# Antibody Fv design against the DjlA N-terminal domain-containing protein

The target was the co-chaperone DjlA N-terminal domain-containing protein from Cytophagales.

Target sequence: MNTRSENSILIKLYYLTASADGRISENEKIFFKAMCEHEEISEDEVESTLPLLMSREEDEVMNECIKDLKTRSKKFQIEAVAWMATIANSDGFMAQEEWQLIYRLYNKEFSLDLSELLLIQKKHMKYCLKFKSMHAA

Starting Fv, numbered sequentially along each chain: VH: EVKLLESGGGLVQPGGSLKLSCAASGFTFSYFYMNWVRQAPGKGLEWIGEILPVANATNYTPSLKDKFIISRDNAKNTLYLQMIKVRSEDTALYYCVREGLNPFDFDSWGQGTLVTVSA VL: QAVVTQESALTTSPGETVTLTCRSSTGAVDEDHFANWVQEKPDHLFTGLIGGTTYRLPGVPARFSGSLIGDKAALTITGAQTEDEAIYFCALSYDLLWVFGGGTKLTVL

In silico complex, binder last:
Amino acid sequence: MNTRSENSILIKLYYLTASADGRISENEKIFFKAMCEHEEISEDEVESTLPLLMSREEDEVMNECIKDLKTRSKKFQIEAVAWMATIANSDGFMAQEEWQLIYRLYNKEFSLDLSELLLIQKKHMKYCLKFKSMHAA
Amino acid sequence: EVKLLESGGGLVQPGGSLKLSCAASGFTFSYFYMNWVRQAPGKGLEWIGEILPVANATNYTPSLKDKFIISRDNAKNTLYLQMIKVRSEDTALYYCVREGLNPFDFDSWGQGTLVTVSA
Amino acid sequence: QAVVTQESALTTSPGETVTLTCRSSTGAVDEDHFANWVQEKPDHLFTGLIGGTTYRLPGVPARFSGSLIGDKAALTITGAQTEDEAIYFCALSYDLLWVFGGGTKLTVL
């Protein structure tokens, strides 16, 4: 169970990751919804956070996320970056801009274990695929 | 159209080394996980390992990790397999394989390059 | 290391439904194994069919379907055709590793 502050970090990271190449795809939106269900992030939390990000400078949002993540456990940090990678994989590949953001966080900022991150990402993928198949009608 | 073309196979003596190449075209190579898979004569498939789009991140079948080095050059759209101190059991067709990330599938295969290790 | 086991050979007839299975030595196959199915035709022509247990790759005929049946992954060909005569490999993911099965030779008479 995440705190509301932790959920806010995850919503910001989704926005930064999904908009890295200038637009958010439908698959990224579907994976975001699936991951919100998995993390128990309410629609109210999304609606109170996500629309406000569109008017802010991306560097400001990113620096805020890094500052907030530094106060969290290593476990949450790894899960937050795996969250980004899972959503980024939604089109079956990952753009260079998305890899650069993920690399910055796991390697440069937080020195996270890549194997552990990838295992979490892979487990998250099954929830996203199940969610997509249940809601594709 | 996705195309994967392996090369560099041939005859090698036991204890020798060999570097295989795979030329990729028809897709953005730097976006995809890439894999090497081999098939010994009359045998099934053996996964050797994978390399992530970032050039220094690899995963190997544990028993094979001291025998092979997977690398990639994203600027040249090329995947590599360095074979170290080959043995007769390394005789096989070696395949270059692209891995999709939704849902992690082996979606495109080359035709293979034959490595023969003669005693 | 885990061992992935498939039937060595199966025979069917055109129009029949046939199911190939894929068993793990570690226990029940589930969605975390991301079962893959790959077809090999002569000479060593490999085509991906199914990933993530059930997801048909683009261009793969609808007669091919993937599922979990009991403790195994399964590939079902509904209405087999003569061109489906091939060797079929499954692969299971164990954490970050992949292990292939021995392959099933399907004969269509």
């Amino acid at each position: 169970m995440n705190t509301r502050s932790e959920n806010s970090i995850l919503i910001k990271l989704y926005y930064l990751t999904a908009s890295a190449d200038g637009r958010i795809s439908e698959n990224e939106k579907i994976f975001f919804k699936a991951m919100c269900e998995h993390e128990e992030i309410s629609e109210d939390e999304v609606e109170s956070t996500l629309p406000l990000l569109m008017s802010r400078e991306e560097d400001e949002v990113m620096n805020e996320c890094i500052k907030d993540l530094k106060t969290r456990s290593k476990k949450f940090q790894i899960e937050a970056v795996a969250w980004m990678a899972t959503i980024a994989n939604s089109d079956g590949f990952m753009a260079q801009e998305e890899w650069q953001l993920i690399y910055r966080l796991y390697n440069k900022e937080f020195s996270l274990d890549l194997s552990e991150l990838l295992l979490i990402q892979k487990k998250h993928m099954k929830y996203c695929l199940k969610f997509k198949s249940m809601h594709a009608a | 159209e996705v195309k994967l073309l392996e090369s560099g196979g041939g005859l090698v003596q036991p204890g020798g080394s060999l570097k295989l190449s795979c030329a990729a075209s028809g897709f953005t190579f730097s976006y995809f996980y890439m894999n090497w898979v081999r098939q010994a004569p009359g045998k099934g498939l053996e996964w050797i390992g994978e390399i992530l789009p970032v050039a220094n991140a690899t995963n190997y079948t544990p028993s094979l990790k001291d025998k092979f080095i997977i690398s990639r050059d994203n600027a040249k759209n090329t995947l590599y397999l360095q074979m170290i101190k080959v043995r007769s059991e390394d005789t096989a067709l070696y395949y270059c394989v692209r891995e999709g990330l939704n849902p992690f599938d082996f979606d495109s295969w080359g035709q293979g390059t034959l490595v023969t290790v003669s005693a | 290391q885990a061992v992935v086991t498939q039937e060595s050979a199966l025979t069917t007839s055109p129009g029949e439904t046939v199911t190939l299975t894929c068993r793990s030595s570690t226990g029940a196959v589930d969605e975390d194994h991301f079962a893959n199915w790959v077809q090999e035709k002569p000479d060593h022509l490999f085509t991906g069919l199914i990933g993530g247990t059930t997801y048909r790759l683009p261009g793969v005929p609808a007669r091919f379907s993937g599922s979990l049946i009991g403790d195994k992954a399964a590939l079902t060909i509904t209405g087999a055709q003569t061109e489906d005569e091939a060797i079929y490999f499954c692969a299971l993911s164990y954490d970050l590793l992949w292990v292939f099965g021995g392959g099933t030779k399907l004969t269509v008479l």

Nothing was measured: all structures and effects on binding were a model's predictions.

Mutant 1. The replacements were VH S30D/F104Q. S30 in CDR-H1 had no lasting contact with the target, while F104 in CDR-H3 lay against target K122 and M125. The pair was computed to be strongly unfavorable, and the starting design remained the incumbent. The mutant could not be placed reliably on the target, so there were no new contacts to explain the loss or assign it to either replacement.

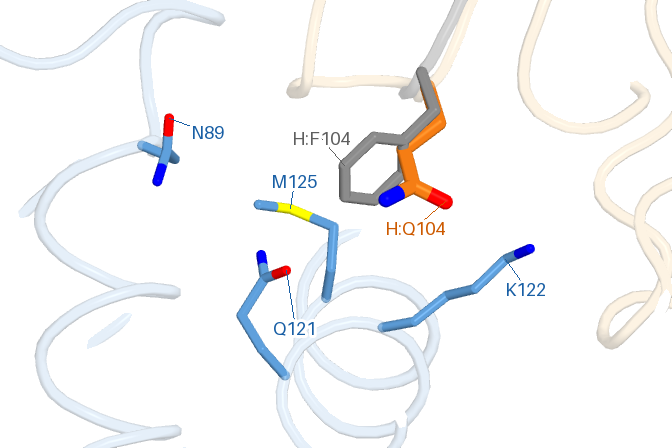
VH F104Q with target N89, Q121, K122 and M125; close-ups show the old side chain in gray, the new one in orange and target residues in blue. Dashes in these pictures mark polar contacts in a single prediction; the text counts only contacts that most of the models share.

Mutant 2. VH F104Q was combined with VL F34W in CDR-L1. Both phenylalanines had rested on target K122 and M125. The predicted effect was about neutral, and the incumbent stayed. VH Q104 only grazed K122, whereas VL W34 kept the old contacts and reached target K126 and L129. VH P103 lost its packing against L129, and VL D32 its packing against K126. The larger indole may have made up for what was lost around it.

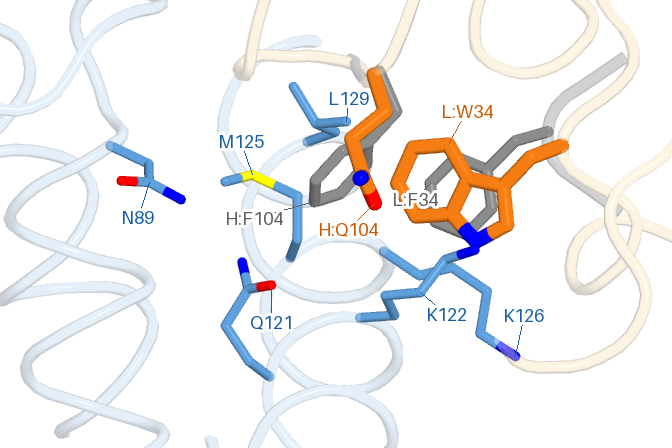
VL F34W and VH F104Q with target N89, Q121, K122, M125, K126 and L129.

Mutant 3. This mutant carried VH V54I and VL F34L. V54 in CDR-H2 had touched target W99, and F34 had touched target K122 and M125. The combination was expected to hurt badly and was dropped. No dependable binding pose emerged. Both replacements kept a hydrophobic side chain, which suggested that shape also mattered at one or both sites.

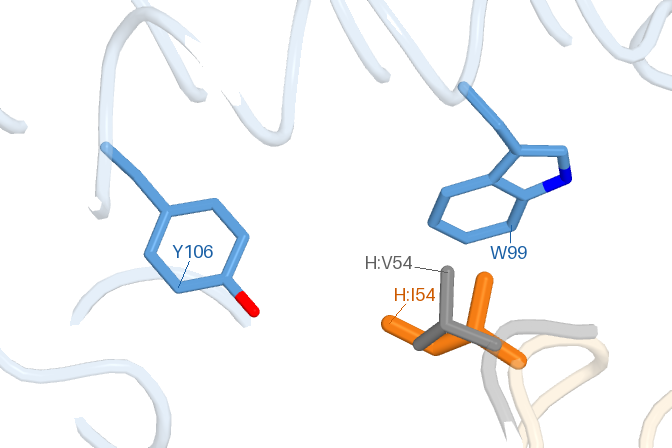
VH V54I with target W99 and Y106.

Mutant 4. VH N102R came with VL L96I. N102 in CDR-H3 had hydrogen-bonded to the backbone of target S90, and L96 in CDR-L3 had sat against the helical target residues S115, L118 and L119. The computed result was much less favorable than the incumbent, which was retained. The complex was too uncertain to read. A long, charged arginine may not have fitted in place of the amide, or the branching of isoleucine may have disturbed packing on the helix.

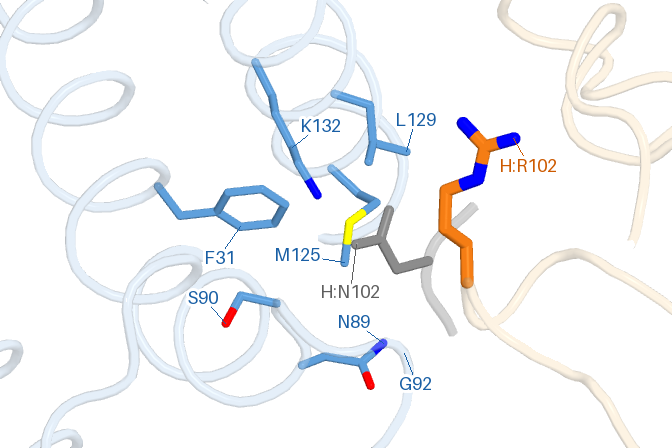
VH N102R with target F31, N89, S90, G92, M125, L129 and K132.

Mutant 5. VH F104Q was made alone, replacing the ring that lay on target K122 and M125. It was expected to hurt and was not kept. Q104 still packed against K122 but not M125, and VL F34 lost M125 too. A polar amide was probably a poorer partner for the methionine than a phenyl ring. Comparison with mutant 2 implied that VL F34W had offset this cost.

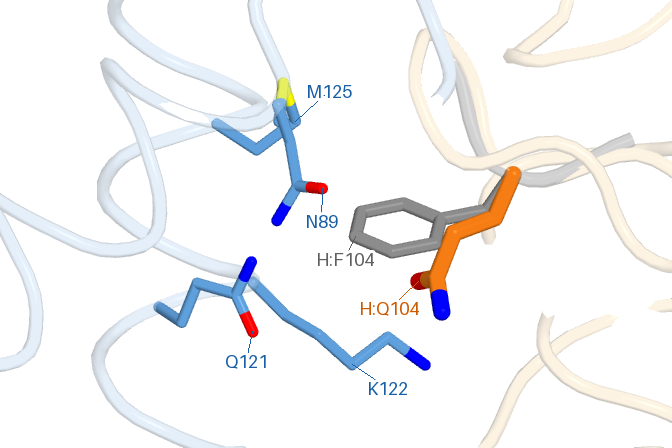
VH F104Q with target N89, Q121, K122 and M125.

Mutant 6. VL F34W was made alone, enlarging the other ring on target K122 and M125. It was computed to be highly unfavorable, so the incumbent stood. With no trustworthy pose, contacts offered no explanation. Since the same replacement had helped beside VH Q104, its effect apparently depended on the sequence of CDR-H3.

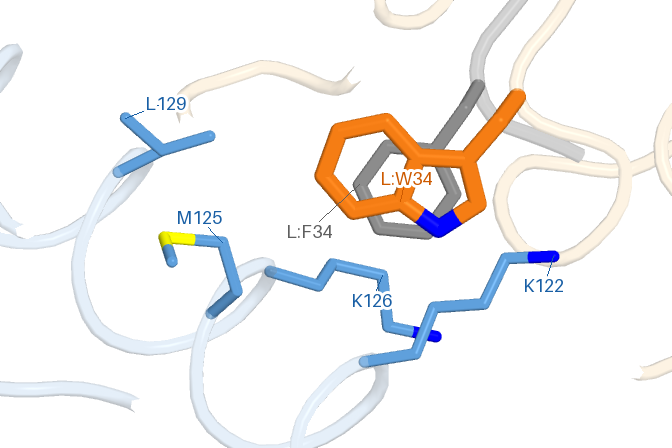
VL F34W with target K122, M125, K126 and L129.

Mutant 7. The replacements were VH G100T in CDR-H3 and VL W98D in CDR-L3. G100 had only brushed target G92, and W98 had only brushed target K122. Together they were computed to be unfavorable, and neither was carried forward. T100 packed against G92, but VH L101 lost its packing on target G92 and F93, and VH P103 left target L129. D98 formed no salt bridge with K122. A shift in CDR-H3 or the loss of a bulky residue supporting the loops could have been responsible.

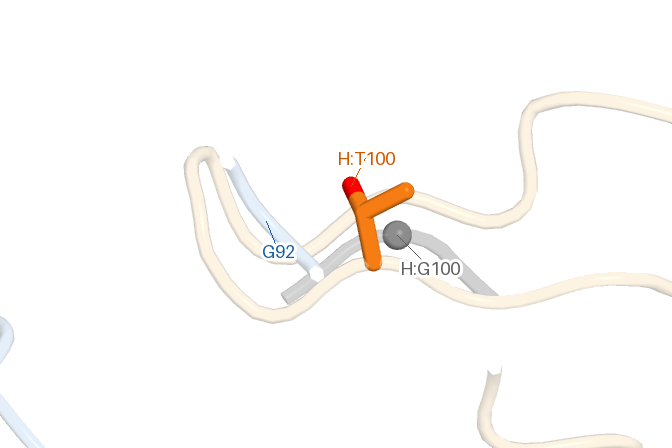
VH G100T with target G92.

Mutant 8. VH G100V was paired with VL F34W. G100 had been at the edge of contact with target G92, and F34 had covered target K122 and M125. This pair was expected to help greatly, and the mutant became the incumbent. V100 settled against G92, and W34 spanned target K122, M125, K126 and L129. VH L101 lost target F93, VH P103 lost L129, and VL Y55 lost its hydrogen bond to the L129 backbone. Valine may have stiffened CDR-H3 in a shape that accommodated the indole, although G100V was never tried alone.

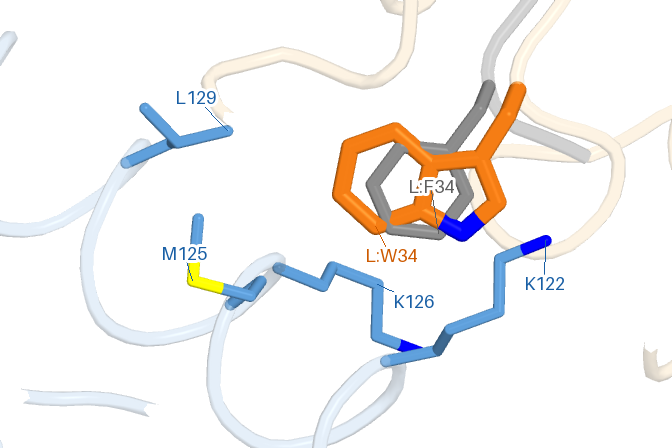
VL F34W with target K122, M125, K126 and L129.

Mutant 9. VH S30D/N59F was made on the new incumbent, in which S30 hydrogen-bonded to target Q96 and N59 in CDR-H2 scarcely reached target L118. The computed effect was favorable, and both replacements were kept. D30 packed against Q96 and made a backbone hydrogen bond with it. F59 lay on L118, which VH L52 no longer contacted. A phenyl ring plausibly suited that leucine better than an amide did, but the two contributions were not separated.

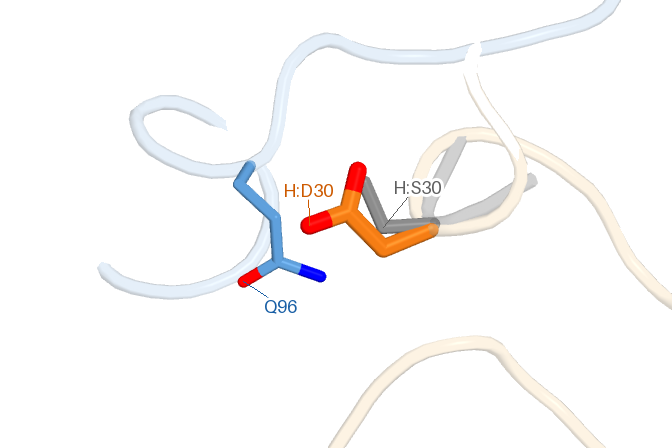
VH S30D with target Q96.

Mutant 10. In VL E31D/L57F, the first replacement shortened a CDR-L1 residue that had formed a salt bridge with target K130. The second changed a CDR-L2 residue with no persistent target contact. The mutant was expected to hurt and was set aside. D31 lay against target K126 without the bridge, and F57 stayed off the interface. Packing on target G92 passed from VH L101 to VH N102. Aspartate may have been too short to reach K130, though an effect of L57F could not be excluded.

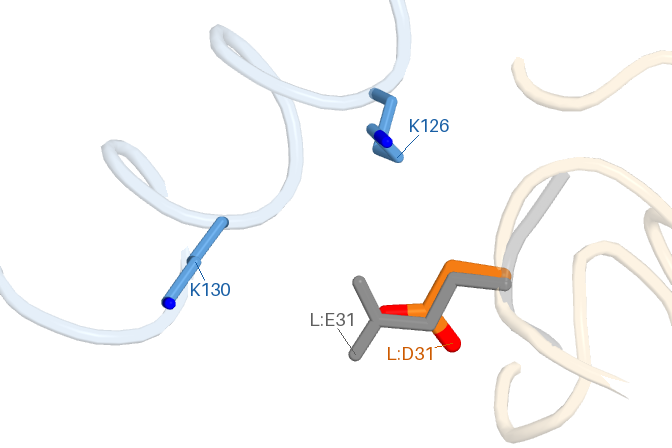
VL E31D with target K126 and K130.

Mutant 11. VH L52F enlarged a CDR-H2 residue that had rested on target W99. The replacement was computed to be unfavorable, and leucine stayed. F52 kept W99 and added target L114 and L118, so lost contacts did not account for the result. The ring may have crowded a patch already occupied by VH F59.

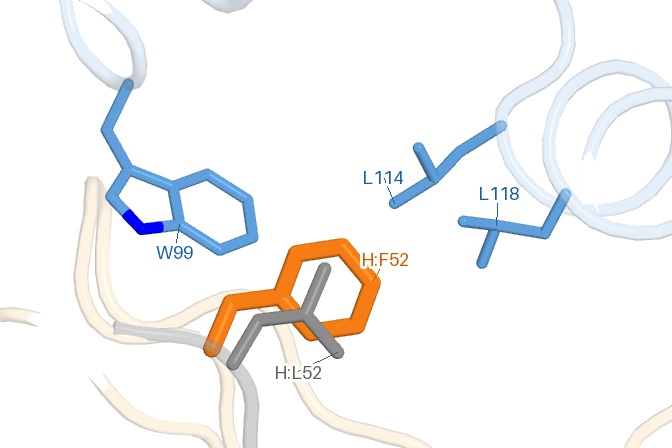
VH L52F with target W99, L114 and L118.

Mutant 12. The replacements were VH D30I/N102G. D30 had packing and a backbone hydrogen bond with target Q96. N102 had bonded to the backbone of target S90 and touched both S90 and M125. The pair was expected to hurt severely, leaving the incumbent in place. I30 still touched Q96 but without the bond, G102 only skimmed target N89, G92 and M125, and VH L101 lost its packing on G92. The missing hydrogen bonds and a looser CDR-H3 were plausible causes.

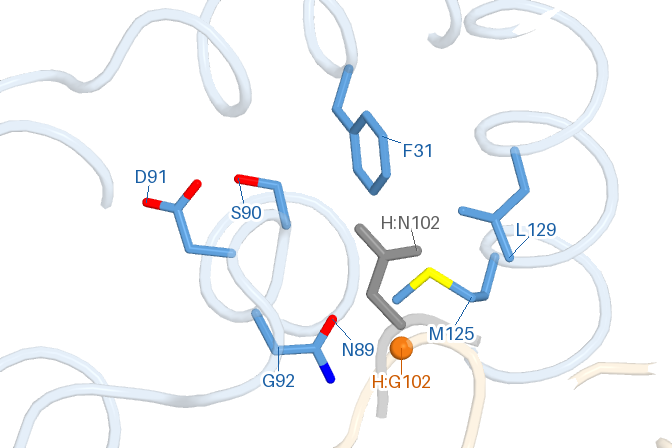
VH N102G with target F31, N89, S90, D91, G92, M125 and L129.

Mutant 13. VH D105H changed a CDR-H3 residue that had no regular contact with the target. It was expected to help, and the mutant took over as incumbent. H105 made no such contact either, but VH Y33 gained a hydrogen bond to target Q121, VH L52 regained target L118, and VH N102 packed against target D91. The benefit was presumably indirect, perhaps because the loops settled differently without the negative charge.

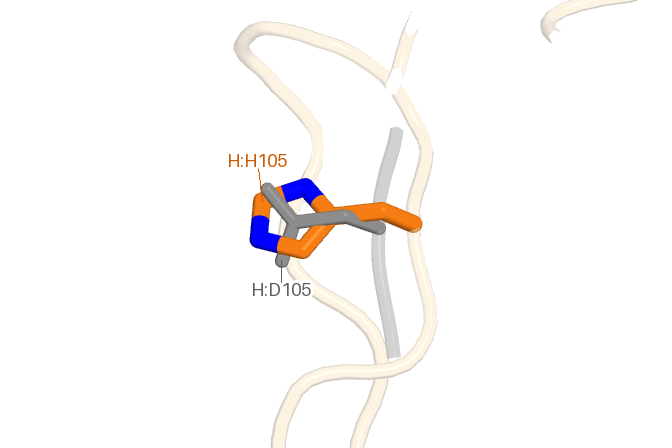
VH D105H, with no target residue near enough to be drawn.

Mutant 14. VH N102G was combined with VL W34G. N102 had lain along target S90, D91 and G92 and bonded to the S90 backbone, while W34 had covered target M125, K126 and L129. The result was computed to be very unfavorable, and the incumbent was kept. No credible pose was found. Removing both side chains probably weakened the predicted hold on the target's loop and helix at once.

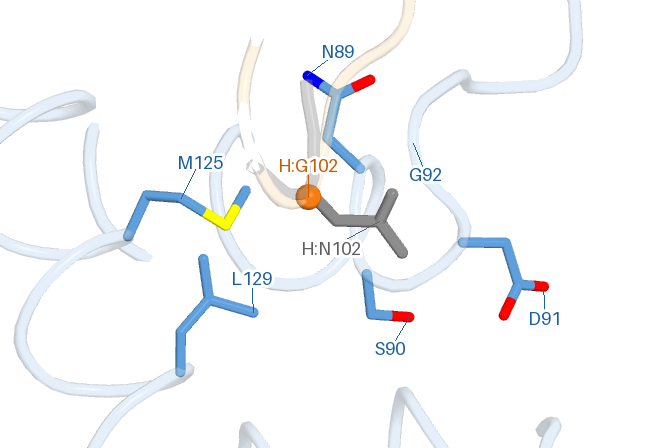
VH N102G, overlaid on the incumbent's pose, with target N89, S90, D91, G92, M125 and L129.

Mutant 15. VH F32T replaced a CDR-H1 ring that had packed against target F93. It was expected to hurt greatly and was not adopted. T32 still touched F93, as VH R98 and V100 now did. VH Y31 lost F93 and gained target Q96, while the hydrogen bonds from VH D30 to Q96 and from VH Y33 to target Q121 disappeared. The ring had probably positioned CDR-H1 as well as providing an aromatic partner for F93.

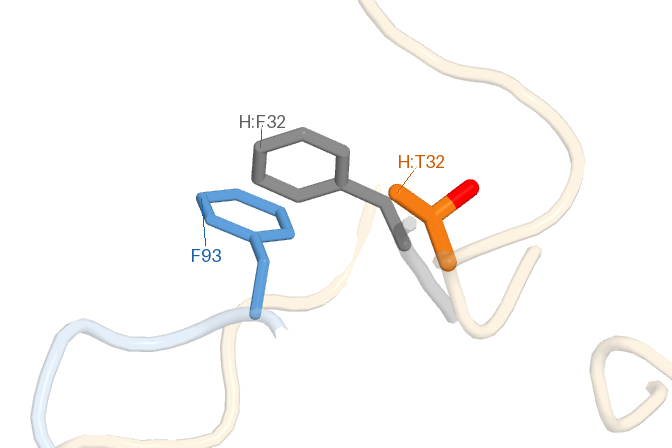
VH F32T with target F93.

The best design was mutant 13, which carried VH S30D/N59F/G100V/D105H and VL F34W. It was computed to be far more favorable than the start, and its interface was predicted with confidence.

Final Fv: VH: EVKLLESGGGLVQPGGSLKLSCAASGFTFDYFYMNWVRQAPGKGLEWIGEILPVANATFYTPSLKDKFIISRDNAKNTLYLQMIKVRSEDTALYYCVREVLNPFHFDSWGQGTLVTVSA VL: QAVVTQESALTTSPGETVTLTCRSSTGAVDEDHWANWVQEKPDHLFTGLIGGTTYRLPGVPARFSGSLIGDKAALTITGAQTEDEAIYFCALSYDLLWVFGGGTKLTVL

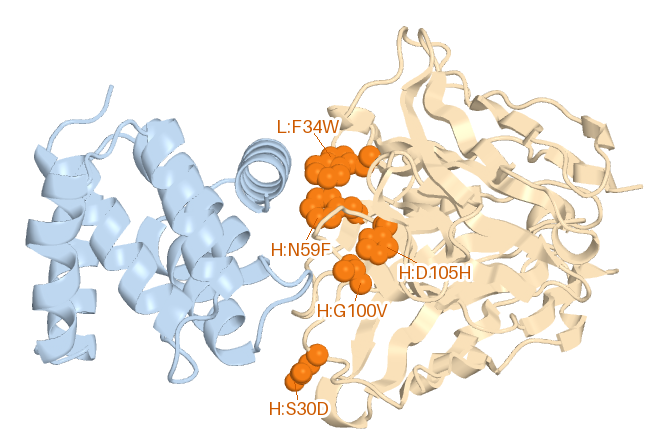
The whole final complex, with the target in pale blue, the binder in pale orange and side chains that differ from the start as orange spheres.

The predictions favored a binder that held the target's S90 to A95 loop together with the neighboring helices. On the loop, they favored backbone hydrogen bonds, made by VH L101 with target G92 and by the VH N102 amide with target S90, with VH V100 packed alongside. Target F93 was met by the aromatic VH Y31 and F32, and target Q96 by VH D30.

On the helices, the favored design covered target W99, L114, L118 and L119 with hydrophobic side chains: aliphatic VH L52, P53 and V54 and VL L96, and aromatic VH Y33 and F59. The rings of VH F104 and VL W34 covered target M125 and its neighbors, although tryptophan helped only alongside a CDR-H3 replacement. The target's lysines had polar partners, VL S93 and the VL D95 backbone for K122 and the acidic VL D32 for K126.

The predictions argued against smaller polar residues at VH 32 and 104 and against a bulkier ring at VH 52. Every mutant that replaced VH N102, removed the ring at VL 34 or shortened VL E31 also fared worse, though each carried a second replacement. Added contacts did not guarantee a predicted gain, and a replacement's value could reverse with the surrounding sequence.